The target is a DUF1127 domain-containing protein from Alphaproteobacteria. Its site is a mostly helical surface that mixes charged and hydrophobic side chains, and the binder is a nanobody.

Target sequence: MAYVNSSRAASFSLADRISGFLAQFKVQMARRAVYNQTVRELVQLTDRELADLGIARVDIPTVAREAAYGK

Starting nanobody: QLQLVESGGGLVQPGGSLRLSCEASGFTFDLARLYWYRQAPGKQRELVAFILFPGLKMYADSVKGRFTISRDNAKNTVYLQMNSLRPEDTAIYYCAKRGFDDDSGKKYWGKGTPVTVSS

Numbering runs sequentially along each chain and follows no antibody scheme. All structures are predictions, and binding effects are computed from them, not measured. The starting nanobody serves as the first lead.

Benchmarked against the starting nanobody, the A32G mutant ranks far higher for predicted binding. Neither residue at this CDR1 position holds a target contact, so glycine may act by letting the loop settle differently. Binder Y35 now rests on target L45 and D101 pairs with target R40, while F50 shifts from target L42 to E41. A32G is carried forward.

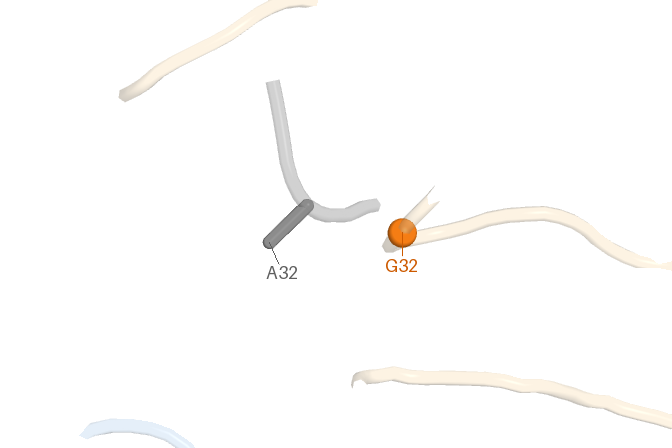
A32G, with no target residue near enough to draw; close-ups show old side chains in gray, new ones in orange and target residues in blue. These views use one predicted model apiece and draw its polar contacts as dashes; the text goes by what most predictions agree on, which may be fewer bonds.

The predicted affinity of the L52A/R98T/D101E/D103G mutant comes out far behind the current lead. In CDR2, alanine gives up the leucine's packing on target Q37, T38 and E41. CDR3 loses its salt bridges to target R40 and E41 and its hydrogen bonds to target Q44. Even D101E, which keeps the charge, loses its partner.

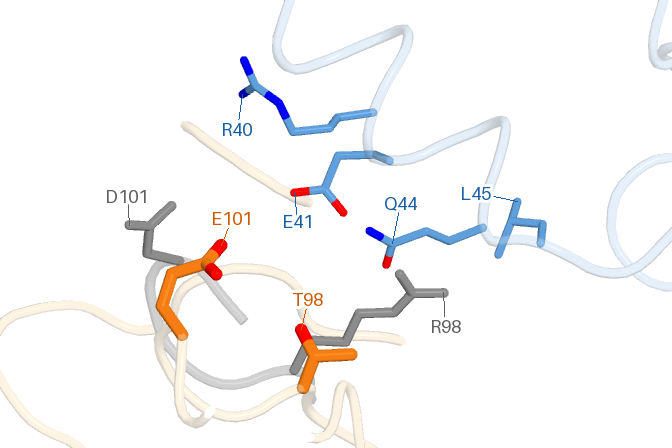
R98T and D101E with target R40, E41, Q44 and L45.

Carrying R33K, L56D, Y59I and R98F, the binder forms a far weaker modelled interaction than the current lead. Both arginine salt bridges to target E41 disappear, though F98 still lies against it. D56 trades packing on target T38 for a position near target E66, where the like charges probably repel.

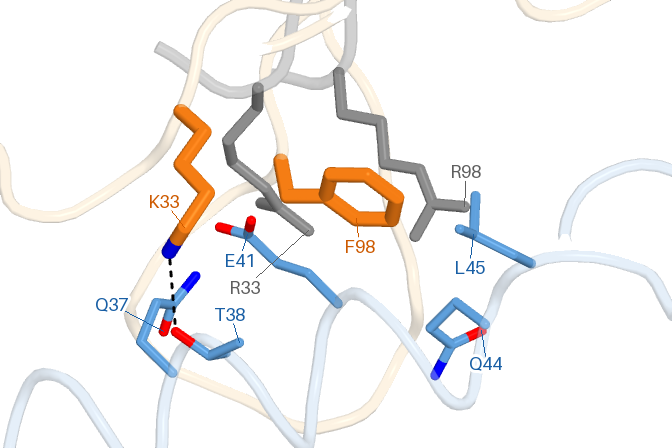
R98F and R33K with target Q37, T38, E41 and Q44.

With R98D alone applied, predicted binding is greatly reduced. The CDR3 arginine forms a salt bridge with target E41 and a hydrogen bond with target Q44. The mutant cannot be placed reliably on the target, so repulsion between the aspartate and that glutamate is only an inference.

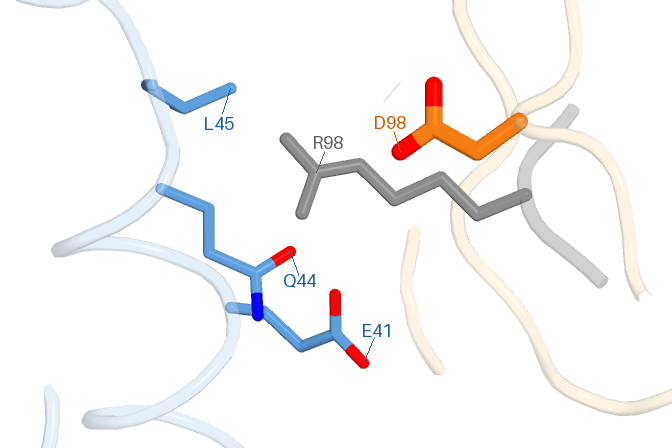
R98D with target E41, Q44 and L45.

Against the current lead, the F53I/M58L/R98D/D103G mutant ranks far lower for computed binding. It repeats the charge reversal and alters residues that touch target V34, R40 and the hydrophobic patch of L53, I55 and V63. No dependable complex emerges, and R98D could be enough to explain that.

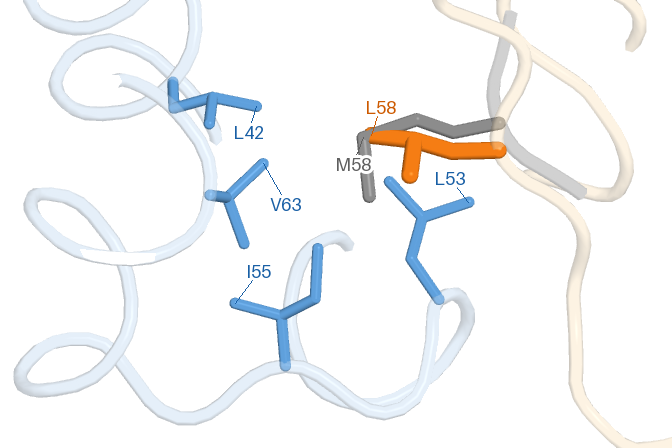
M58L with target L42, L53, I55 and V63.

The expected affinity of the Y35R/F53S/Y59R/D103E mutant falls far behind the current lead. In the lead, Y35 hydrogen-bonds to target E41 and leans on target L45, while F53 covers target V34. Replacing aromatic rings with polar groups plausibly costs that packing, but the mutant's placement is too uncertain to tell.

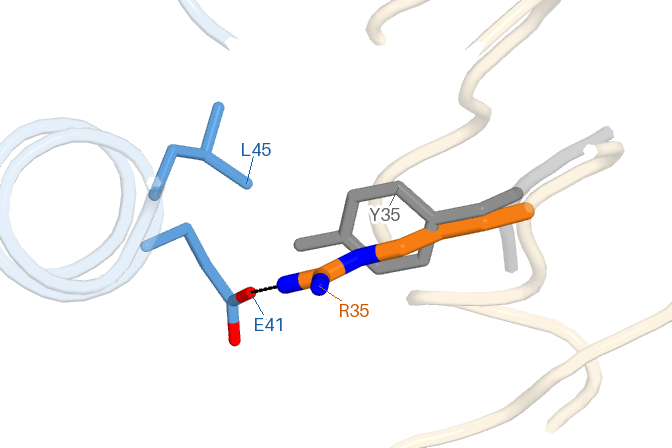
Y35R with target E41 and L45.

Carrying F53T, P54T, M58L and G105P, the binder is predicted to interact more strongly than the current lead. In CDR2, T53 makes backbone and side-chain hydrogen bonds with target E41, and T54 takes over the contact with target V34 and adds Q37. L58 stays on target L53 and I55, while P105 has no lasting contact. Target E41 thus changes partners, losing its salt bridge to binder R33 and its hydrogen bond to Y35. The threonine hydroxyl suits a carboxylate, though no mutation is isolated here. All four are carried forward.

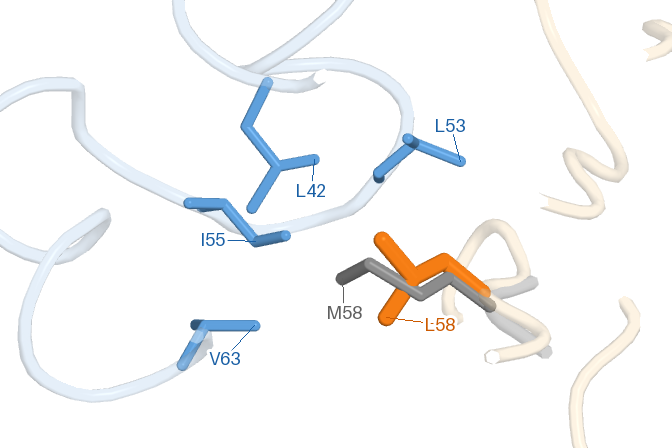
M58L with target L42, L53, I55 and V63.

With L52A, T53P, R98T and F100Y applied, modelled binding drops sharply. Position 52 no longer reaches target T38, E41 or L42. Proline has neither a hydroxyl nor a backbone NH, and the hydrogen bonds from position 53 to target E41 vanish. A new contact between Y100 and target Q37 apparently cannot compensate.

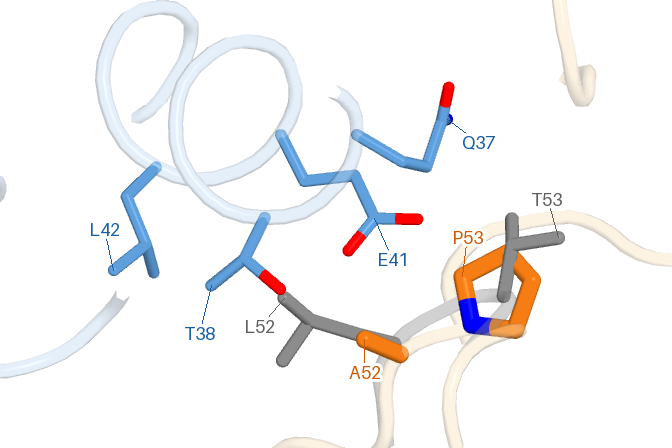
L52A and T53P with target Q37, T38, E41 and L42.

Benchmarked against the current lead, the L52N mutant ranks lower for predicted binding. Asparagine hydrogen-bonds to target E41 but leaves target T38 and L42. Binder T53 loses its backbone bond to target E41, and F50 comes off target L45 and L53. A polar group here seems to disturb more than it adds.

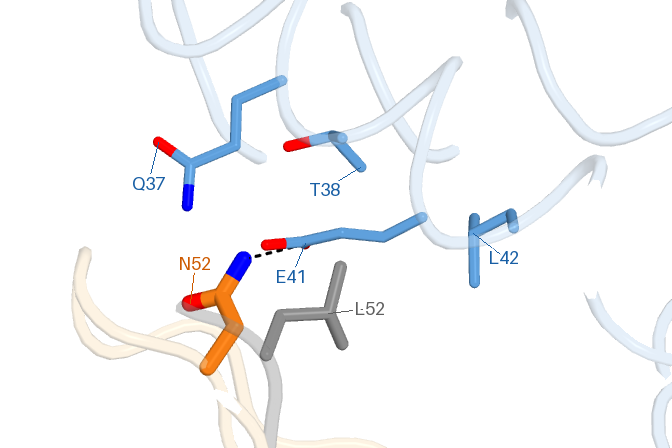
L52N with target Q37, T38, E41 and L42.

The computed affinity of the L31P/T53I/T54S/D103G mutant comes out far behind the current lead. I53 keeps the backbone bond to target E41 but lacks the hydroxyl for the other. S54 only grazes target V34 and T38, where threonine sat against V34 and Q37. Binder position 31 stays out of contact, so any effect of that proline would be indirect.

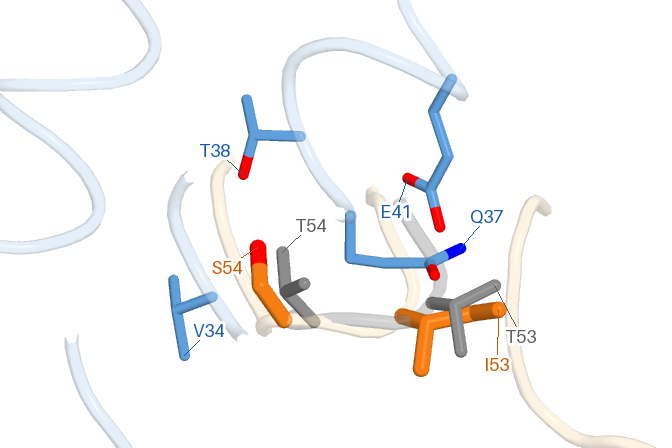
T53I and T54S with target V34, Q37, T38 and E41.

Carrying L52A, T53P, R98T and G99I, the binder forms a far weaker predicted interaction than the current lead. None of the new residues engages the target steadily. Target E41 returns to binder R33 and Y35, which does not appear to make up for the lost CDR2 packing and hydrogen bonds.

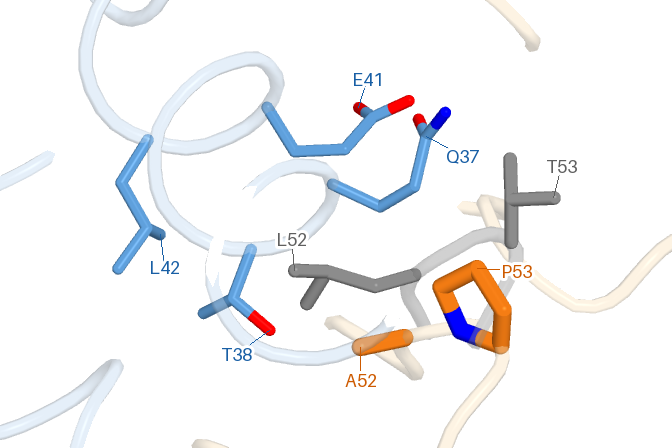
L52A and T53P with target Q37, T38, E41 and L42.

With R33P applied, binding is expected to stay about the same. Proline in CDR1 still lies against target E41 but cannot make the arginine's hydrogen bond to target Q44. Elsewhere, binder Y37, L47 and F50 gain packing on target E49, L45 and L42, respectively. The positive charge looks dispensable in this background, and the lead is unchanged.

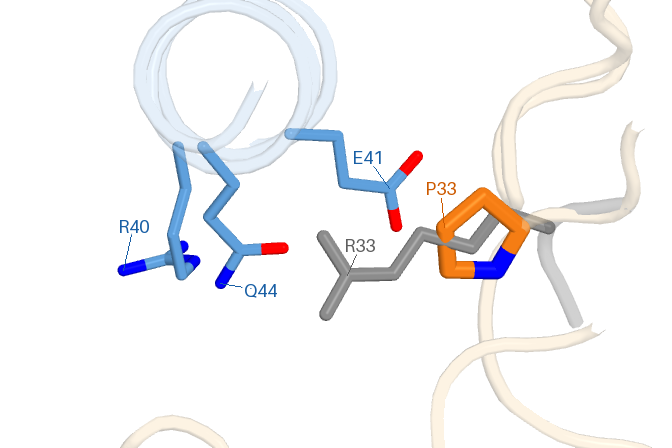
R33P with target R40, E41 and Q44.

Set against the current lead, the T54H mutant ranks about equally for modelled binding. Histidine touches target V34 and Q37 just as threonine does, suggesting room for a larger side chain but no benefit from it. The lead keeps T54.

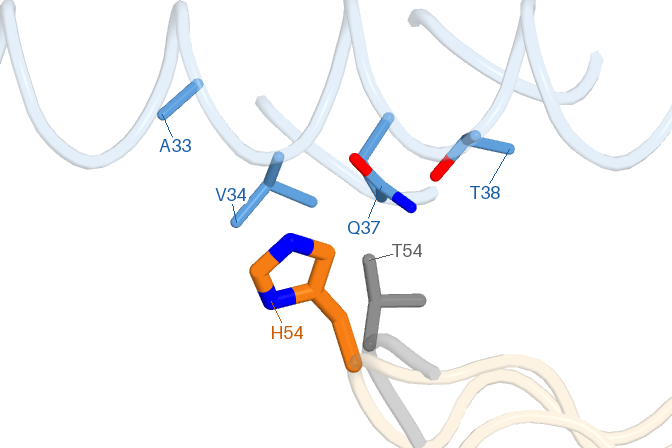
T54H with target A33, V34, Q37 and T38.

The predicted affinity of the L52V/L58F/Y59G/R98N mutant lands far behind the current lead. V52 retains only target E41 and N98 loses a faint contact with target Q44, but F58 spreads across target T38, L42, L53 and V63. The contacts do not readily explain so large a drop.

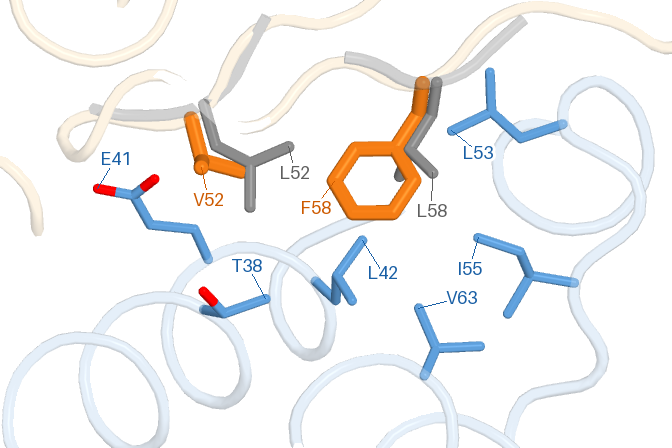
L58F and L52V with target T38, E41, L42, L53 and V63.

Carrying R33P, L34E, L52A and K107R, the binder forms a stronger computed interaction than the current lead. A52 only brushes target E41, but its neighbors gain contacts: F50 with target L42, T53 with target E41, and T54 through a hydrogen bond to target T38. R107 preserves the salt bridge to target E49, P33 rests on target E41, and E34 has no stable target contact.

The small alanine may let CDR2 sit closer when T53 is present. The earlier L52A mutants all lack that threonine and also carry R98T, so the cause remains open. All four mutations are carried forward.

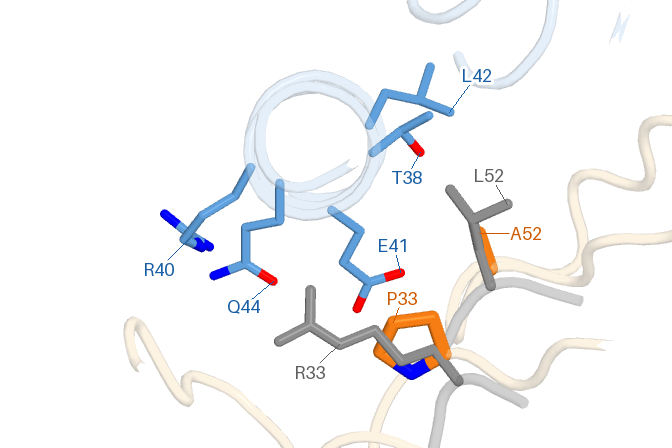
L52A and R33P with target T38, R40, E41, L42 and Q44.

With P33R, T53I, R98T and F100Y applied, predicted binding is reduced. Isoleucine again forfeits the side-chain hydrogen bond to target E41, T98 lets go of target Q44, and Y100 leaves target Q37. The restored R33 hydrogen-bonds to target Q44, seemingly without offsetting these losses.

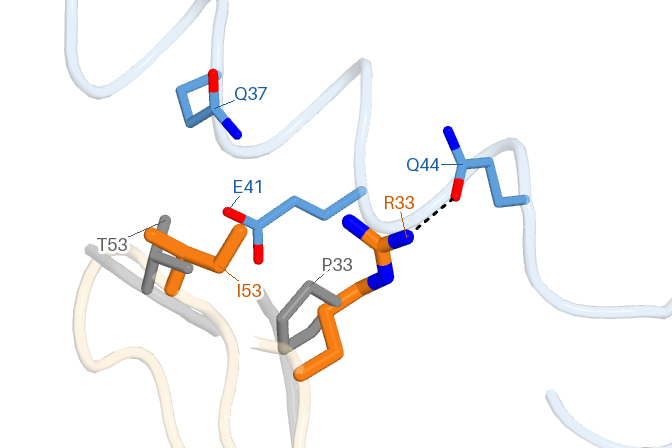
T53I and P33R with target Q37, E41 and Q44.

Benchmarked against the current lead, the P33R/F100Y/D101E/D103G mutant ranks lower for expected binding. R33 again reaches target Q44, but CDR3 loses its packing on target Q37 and its salt bridge to target R40. Since the previous mutant shares P33R and F100Y, either could contribute to both declines.

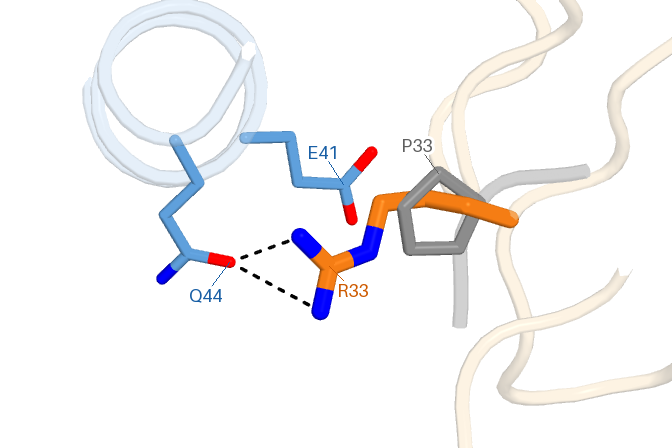
P33R with target E41 and Q44.

The modelled affinity of the E34N/R98D/F100P/D101E mutant comes out about even with the current lead, which stays in place. CDR3 sheds contacts with target Q37, R40 and Q44, so the contacts do not explain the tie. R98D may be tolerated now because target E41 is held by binder T53 and no longer pairs with position 98.

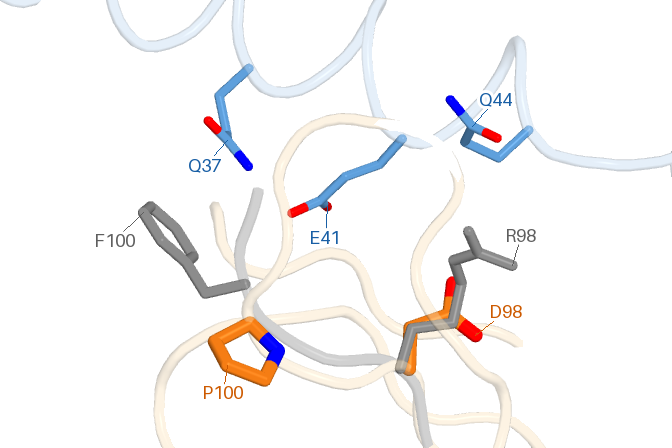
R98D and F100P with target Q37, E41 and Q44.

The best design overall combines A32G, R33P, L34E, L52A, F53T, P54T, M58L, G105P and K107R. Its predicted binding is far better than that of the starting nanobody, and its interface is modelled with confidence.

Final sequence: QLQLVESGGGLVQPGGSLRLSCEASGFTFDLGPEYWYRQAPGKQRELVAFIATTGLKLYADSVKGRFTISRDNAKNTVYLQMNSLRPEDTAIYYCAKRGFDDDSPKRYWGKGTPVTVSS

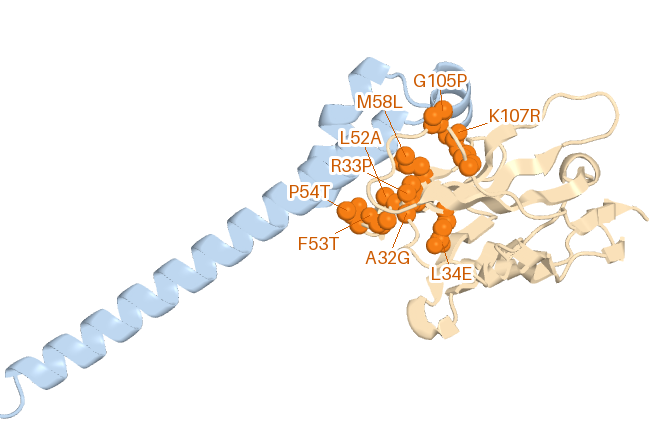
The final complex, with the target in pale blue, the binder in pale orange and side chains that differ from the start as orange spheres.

The predictions favor a binder that gives target E41 a polar partner and covers the hydrophobic surface beside it. In CDR2, that means threonine at 53 for hydrogen bonding, and threonine or histidine at 54 against target V34 and Q37. Nonpolar F50, L56 and L58 together cover target L42, L45, L53, V63 and A67. In CDR1, glycine at 32 is the only mutation shown to help on its own, and Y35 rests on target L45.

Around this core, binder Y37 and a basic residue at 107 meet target E49, while framework Q44, R45 and L47 hydrogen-bond to target R48 and D52. Binder R98, F100 and D101 reach target Q44, Q37 and R40, although these contacts appear replaceable in the final background.

The predictions disfavor asparagine at binder position 52, and aspartate at 98 while that position pairs with target E41. On the less direct evidence of combined mutations, they also argue against replacing T53 with proline or isoleucine, putting an acid at 56, and shrinking position 52 to alanine without T53 beside it.